The target is subunit IIA of a PTS lactose/cellobiose transporter from Entomoplasmatales. Its site is a helical surface mixing hydrophobic and polar side chains, and the binder is a 75-residue minibinder.

Target: MEKVSTIDISMQLIGISGDSKATALVAIKKAKSGDFDKAWELCNTAKEKLTEVHKIHAEIIQTEAAGKNYDINTLYIHAQDHFTSAMIINDLAENIIELYELNKK

Starting binder: SEELRREIKMLLVVGLADNNPEMFVEGLKLAKEAGIDSKEYIAKAYFYDDELKEAAKENGLEISEEEYEELAPKF

A model of the two together, with the target as the first chain:
Amino acid sequence: MEKVSTIDISMQLIGISGDSKATALVAIKKAKSGDFDKAWELCNTAKEKLTEVHKIHAEIIQTEAAGKNYDINTLYIHAQDHFTSAMIINDLAENIIELYELNKK
Amino acid sequence: SEELRREIKMLLVVGLADNNPEMFVEGLKLAKEAGIDSKEYIAKAYFYDDELKEAAKENGLEISEEEYEELAPKF
């Protein structure tokens, strides 16, 4: 059974998801220090990166639904972990920035 | 070689994403030995994470402030 290689797409997913998560964490740090303009700018940047990851992930799902067999390996599984982590961190970052803003009133 | 480039990229990408200084520095060292430019990964470390930044600096794998400003604004 022939399988489609996932090494390149896995590194793409890990890279962009990691960038999104790290950017969101920096956004939280900016909010903690009172720089809310930068915090929201970075939060929006992190969400833009996450949108890109969602598009890549959707393409993988559509390809598998069309009958192609992707090679599932440790790197590919790790890529899914980072995708999930980035989604969670982005959702939390918005709430944490808002909490810091409320505390500064 | 393509295999070496892929290995270096894997170390750098995964090292950054995992916040793993040993893997990240290994990737930077291999890139330097192979003559592959890795400055954008160092700039990401400078932006994202003080521990990765310091690990790179401790191993002589730095970028100038001017290089950082060129590479960092669009993260």

Initially, the binder's helix 1 lies against target I7, D8, M11, I14, H78 and H82, while helix 3 meets target D19, A22 and V26. All structures and binding effects here are computed predictions, not experimental observations. Each step mutates the reference, meaning the best design so far, and residues belong to the binder unless marked as the target's.

## Step 1: Positions 44 and 72

K44R with A72L is predicted to improve binding. On helix 3, arginine keeps lysine's packing and salt bridge with target D19, and its guanidinium may suit that carboxylate better. Position 72, on helix 5, has no lasting target contact either way. Neither mutation can be credited alone, and both enter the reference.

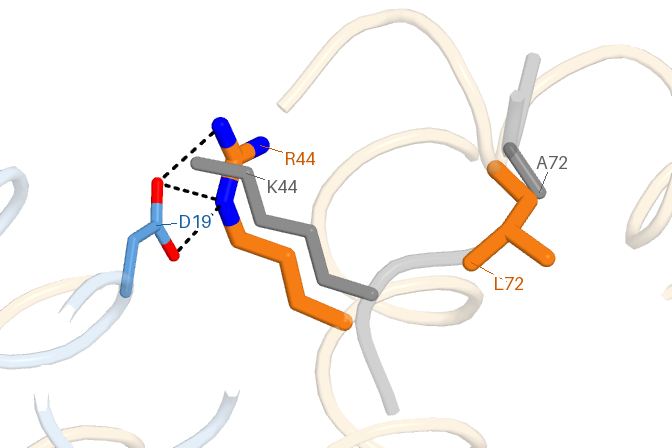
K44R and A72L with target D19, showing old side chains in gray, new ones in orange and target residues in blue. These views use one predicted model apiece and draw its polar contacts as dashes; the text follows the consensus of the predictions, so the two can differ.

## Step 2: Position 61

L61F is predicted to boost binding and is carried forward. Neither side chain at this loop position steadily engages the target, so contacts do not explain the gain.

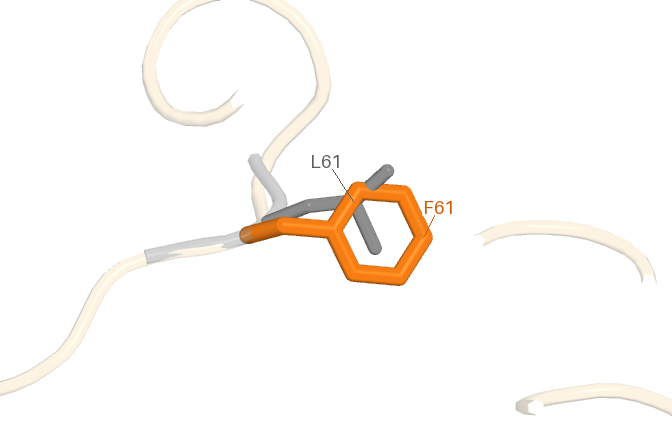
L61F, with no target residue near enough to draw.

## Step 3: Positions 10 and 75

Together, M10S and F75Y are predicted to diminish binding sharply. Serine gives up most of methionine's hydrophobic packing against target M11. The terminal tyrosine lies against target T23, L42, T45 and K49, but lacks F75's backbone hydrogen bond to that lysine. Helix 3 also loses contacts, and the pair is dropped.

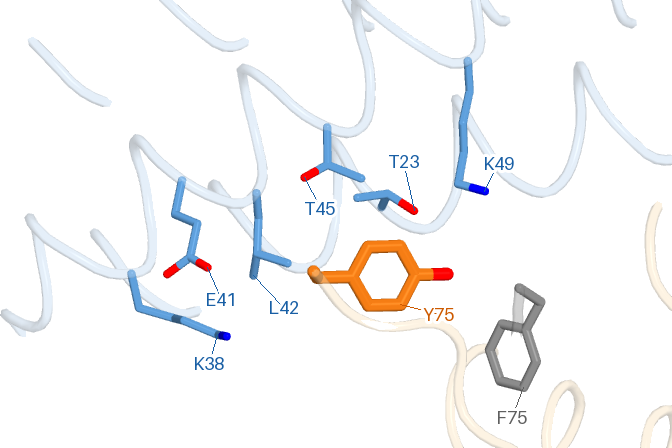
F75Y near target T23, L42, T45 and K49, with the old binder superposed on the new pose.

## Step 4: Positions 17, 18 and 44

The A17G, D18S, R44N variant is predicted to bind far more weakly. In the reference, A17 rests against target H82, D18 hydrogen-bonds to target H78 and H82, and R44 pairs with target D19. Removing a methyl group and both charges could undermine these interactions, but the variant cannot be placed reliably.

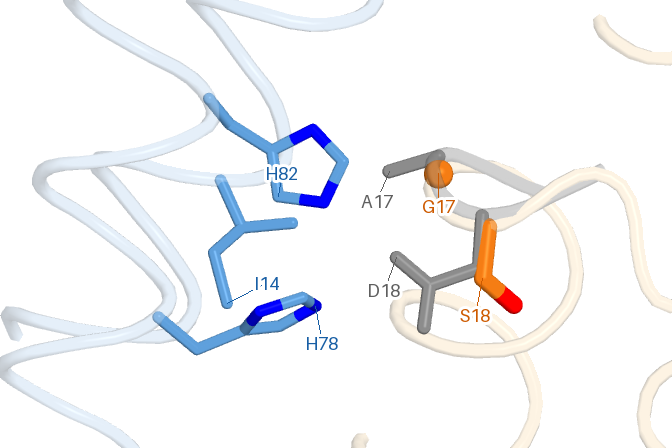
A17G and D18S overlaid on the earlier pose, beside target I14, H78 and H82.

## Step 5: Positions 14 and 17

Combining V14L and A17P is predicted to be very damaging. Leucine packs against target I14 and L75, which valine only grazes. Proline leaves target H82 for target I14 and G18, while R44 loses its packing against target D19. Proline may distort helix 1, though its effect is not isolated.

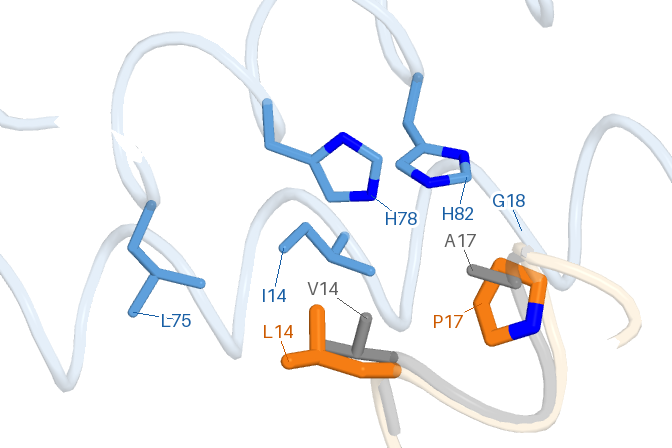
V14L and A17P among target I14, G18, L75, H78 and H82.

## Step 6: Position 44

R44S alone is predicted to impair binding severely. Serine is short and neutral, and the salt bridge to target D19 disappears. F47 also loses target A22 and Y48 loses target G18, suggesting that a long, positive side chain helps seat helix 3.

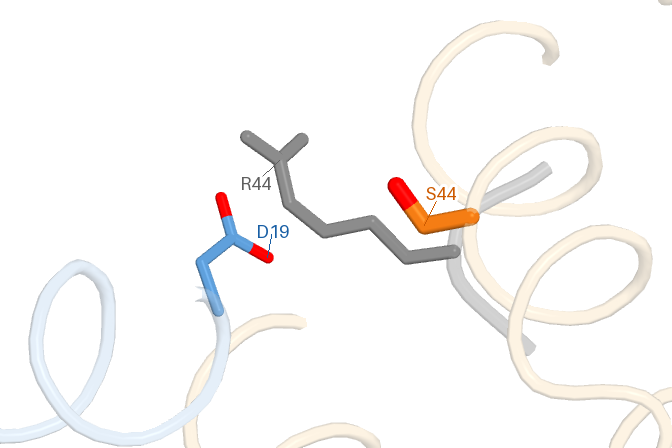
R44S opposite target D19.

## Step 7: Position 75

With F75R, the design is predicted to bind much more weakly. The backbone hydrogen bond to target K49 is gone, arginine merely brushes target E41, and R44 and Y48 lose contacts too. Phenylalanine may position the chain end in a way that a flexible, charged residue cannot.

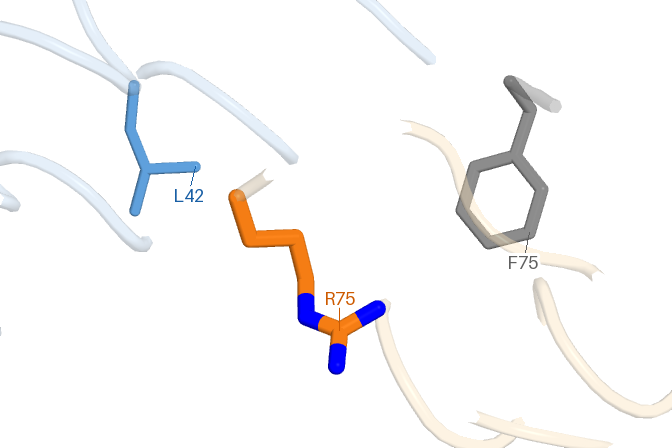
F75R near target L42, with the old binder superposed on the new pose.

## Step 8: Positions 47 and 48

F47I plus Y48F is predicted to diminish binding greatly. Isoleucine retains target A22 and V26 but misses target T23. Without its hydroxyl, residue 48 loses its hydrogen bonds to target D19 and the backbone of target G18 and D19. R44 also loses packing, and a new contact between F75 and target A22 apparently cannot compensate.

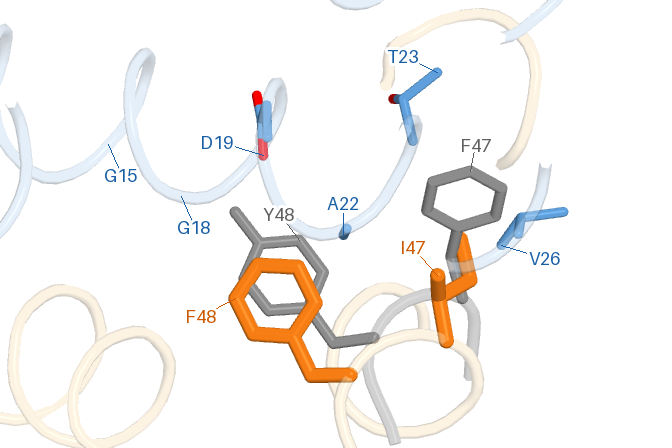
F47I and Y48F facing target G18, D19, A22, T23 and V26.

## Step 9: Positions 6, 13 and 18

R6P, V13M and D18M together are predicted to be highly damaging, and no dependable pose emerges. Proline cannot reproduce R6's salt bridge to target D8, nor methionine D18's polar bonds to the target histidines. Residue 13 also grows beside target I14, so the cause remains open.

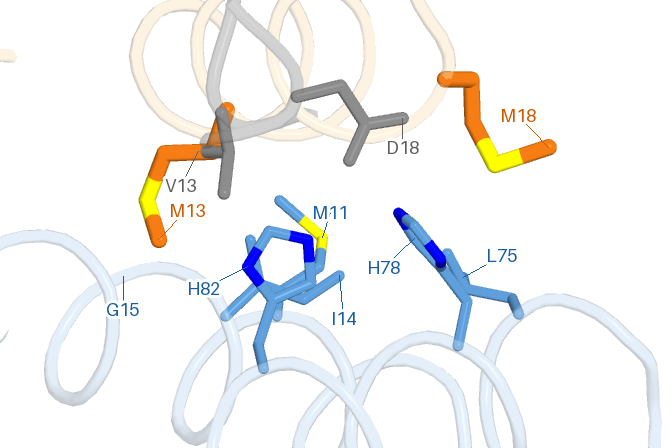
V13M and D18M with target M11, I14, H78 and H82.

## Step 10: Position 18

By itself, D18P is predicted to impair binding drastically, leaving the binder's placement uncertain. Proline removes the carboxylate that bonds to target H78 and H82 and also constrains the backbone. Losing the carboxylate would fit the serine and methionine variants as well.

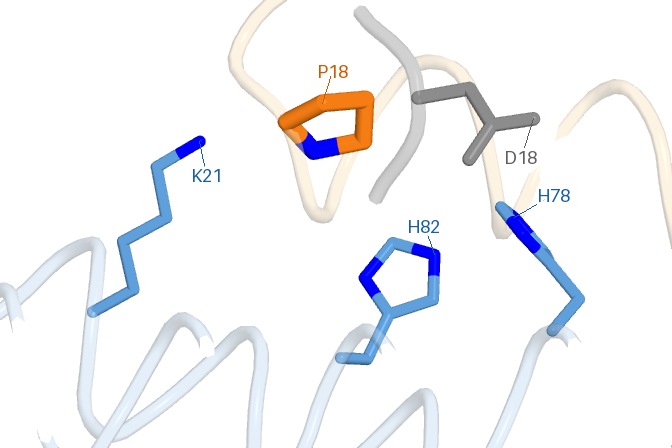
D18P beside target K21, H78 and H82.

## Step 11: Positions 17 and 48

A design carrying A17T and Y48T is predicted to bind far more weakly. Its new contacts cannot be assigned with confidence. Threonine is probably too short to replace tyrosine across target G18, D19 and A22, and at position 17 its branch may crowd target H82.

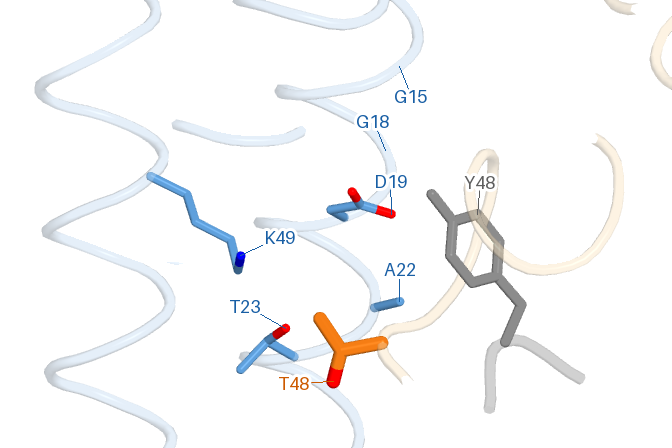
Y48T overlaid on the earlier pose, near target G18, D19 and A22.

## Step 12: Positions 44 and 48

Pairing R44E with Y48W is predicted to diminish binding steeply, with no convincing arrangement of the complex. Glutamate would put a negative charge opposite target D19, while tryptophan adds bulk and lacks tyrosine's hydroxyl. Either could unseat helix 3.

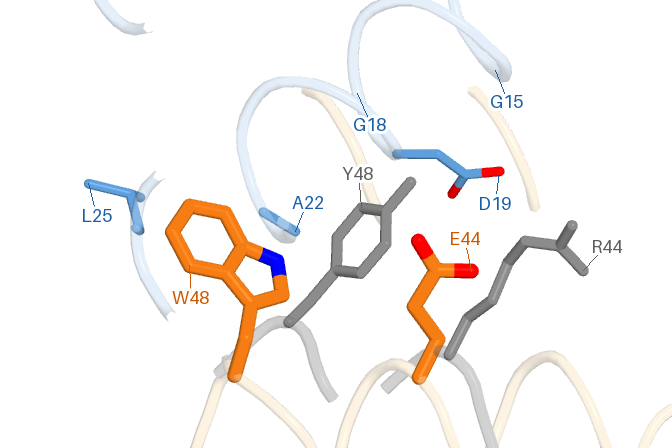
R44E and Y48W facing target G18, D19 and A22.

## Step 13: Positions 9, 17 and 44

The combination of K9Y, A17E and R44K is predicted to be severely damaging. The original residues contact target M11, H82 and D19, respectively, but the variant's pose is unreliable. Lysine at 44 forms the salt bridge in the starting design, so a large, charged replacement for A17 seems a likelier cause.

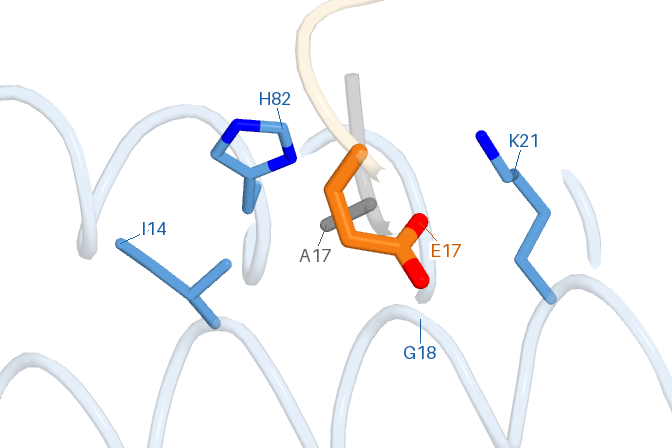
A17E among target I14, G18, K21 and H82.

## Step 14: Positions 14, 17 and 47

V14F, A17L and F47Y are predicted to impair binding greatly. All add bulk where the reference approaches the target: V14 near target L75, A17 at target H82, and F47 on target A22, T23 and V26. Crowding is plausible, but there is no trustworthy pose to confirm it.

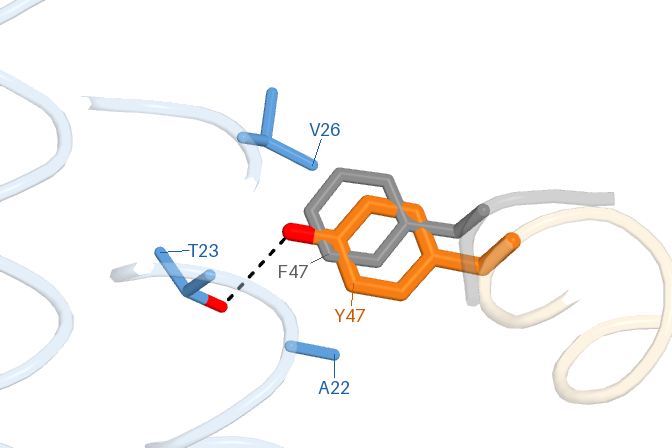
F47Y beside target A22, T23 and V26.

## Step 15: Position 75

F75W is predicted to diminish binding, though less severely than arginine here. Tryptophan lies against target D19 and K49 but loses the backbone hydrogen bond to the latter. Tyrosine and arginine lose it too, suggesting that extra packing is a poor substitute.

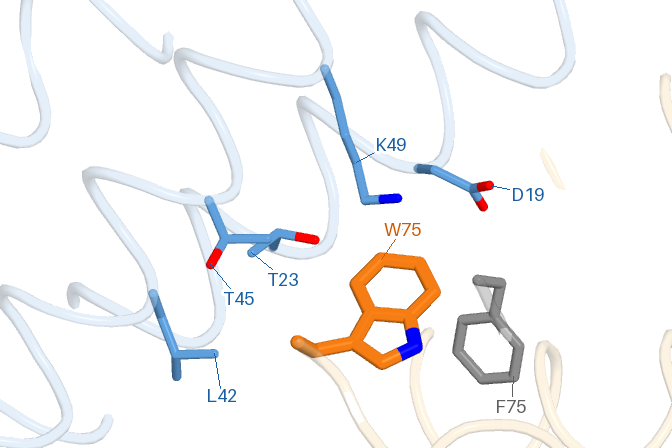
F75W near target D19 and K49, with the old binder superposed on the new pose.

## Step 16: Positions 9, 13 and 38

K9Y, V13I and S38V are predicted to be advantageous, and all join the reference, last changed in step 2. Isoleucine keeps valine's contact with target I14 and may fill that hydrophobic spot better. Tyrosine only skims target M11, where lysine packed, and position 38 makes no persistent target contact either way. The contacts single out no source for the gain.

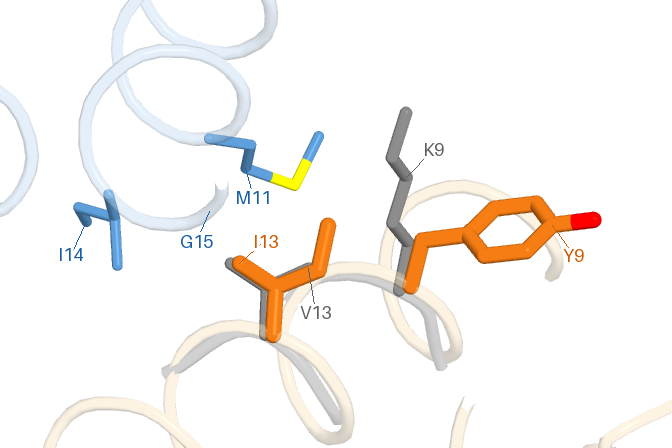
V13I and K9Y with target M11, I14 and G15.

## Step 17: Positions 6 and 17

Adding R6K and A17L is predicted to impair binding heavily, and the binder has no well-defined placement. Lysine keeps the charge but may not match arginine's fit against target I7, D8 and M11. Leucine may be too large beside target H82.

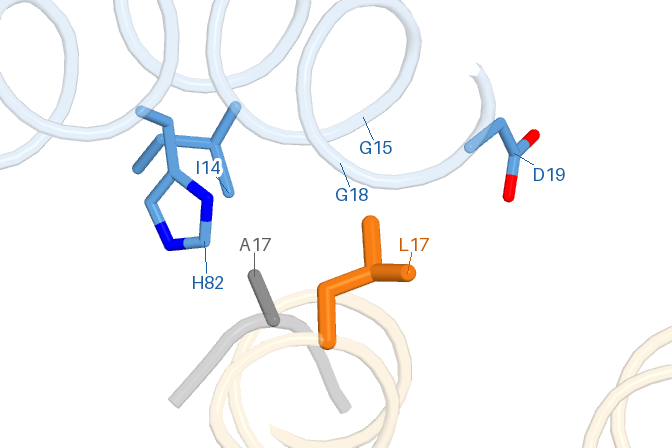
A17L near target I14, G18 and H82.

## The resulting design

The best design comes from step 16 and carries K9Y, V13I, S38V, K44R, L61F and A72L. It is predicted to bind much more tightly than the starting binder, with a confidently modelled interface.

Final binder: SEELRREIYMLLIVGLADNNPEMFVEGLKLAKEAGIDVKEYIARAYFYDDELKEAAKENGFEISEEEYEELLPKF

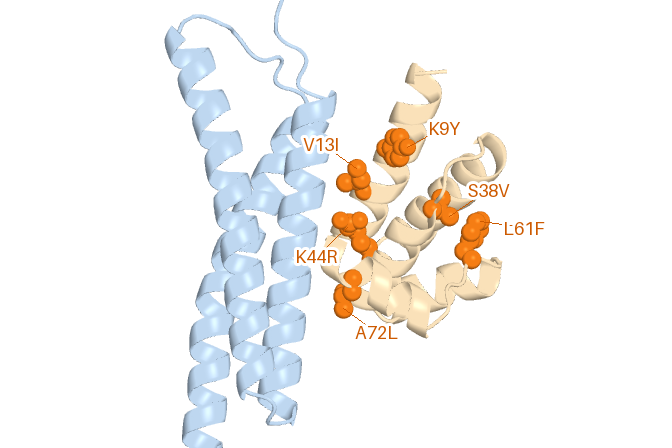
The final complex, with the target pale blue, the binder pale orange and side chains that differ from the start as orange spheres.

## What the predictions favor

On helix 1, the predictions favor hydrophobic residues between polar anchors. R6 pairs with target D8, M10 and I13 cover target M11, L75 and I14, and D18 hydrogen-bonds to target H78 and H82. Alanine appears to suit position 17, although every replacement comes with other mutations.

On helix 3, they favor a long, positive residue at 44 for target D19, phenylalanine at 47 over target A22, T23 and V26, and tyrosine at 48 to hydrogen-bond with target G18 and D19. The evidence for 47 and 48 also comes from combined mutations. At the chain end, phenylalanine at 75 preserves the backbone bond to target K49.

The clearest things to avoid are a short, neutral residue at 44, proline at 18, and arginine or tryptophan at 75. More tentatively, the predictions disfavor other prolines in helix 1, added bulk at 17 and negative charge facing target D19.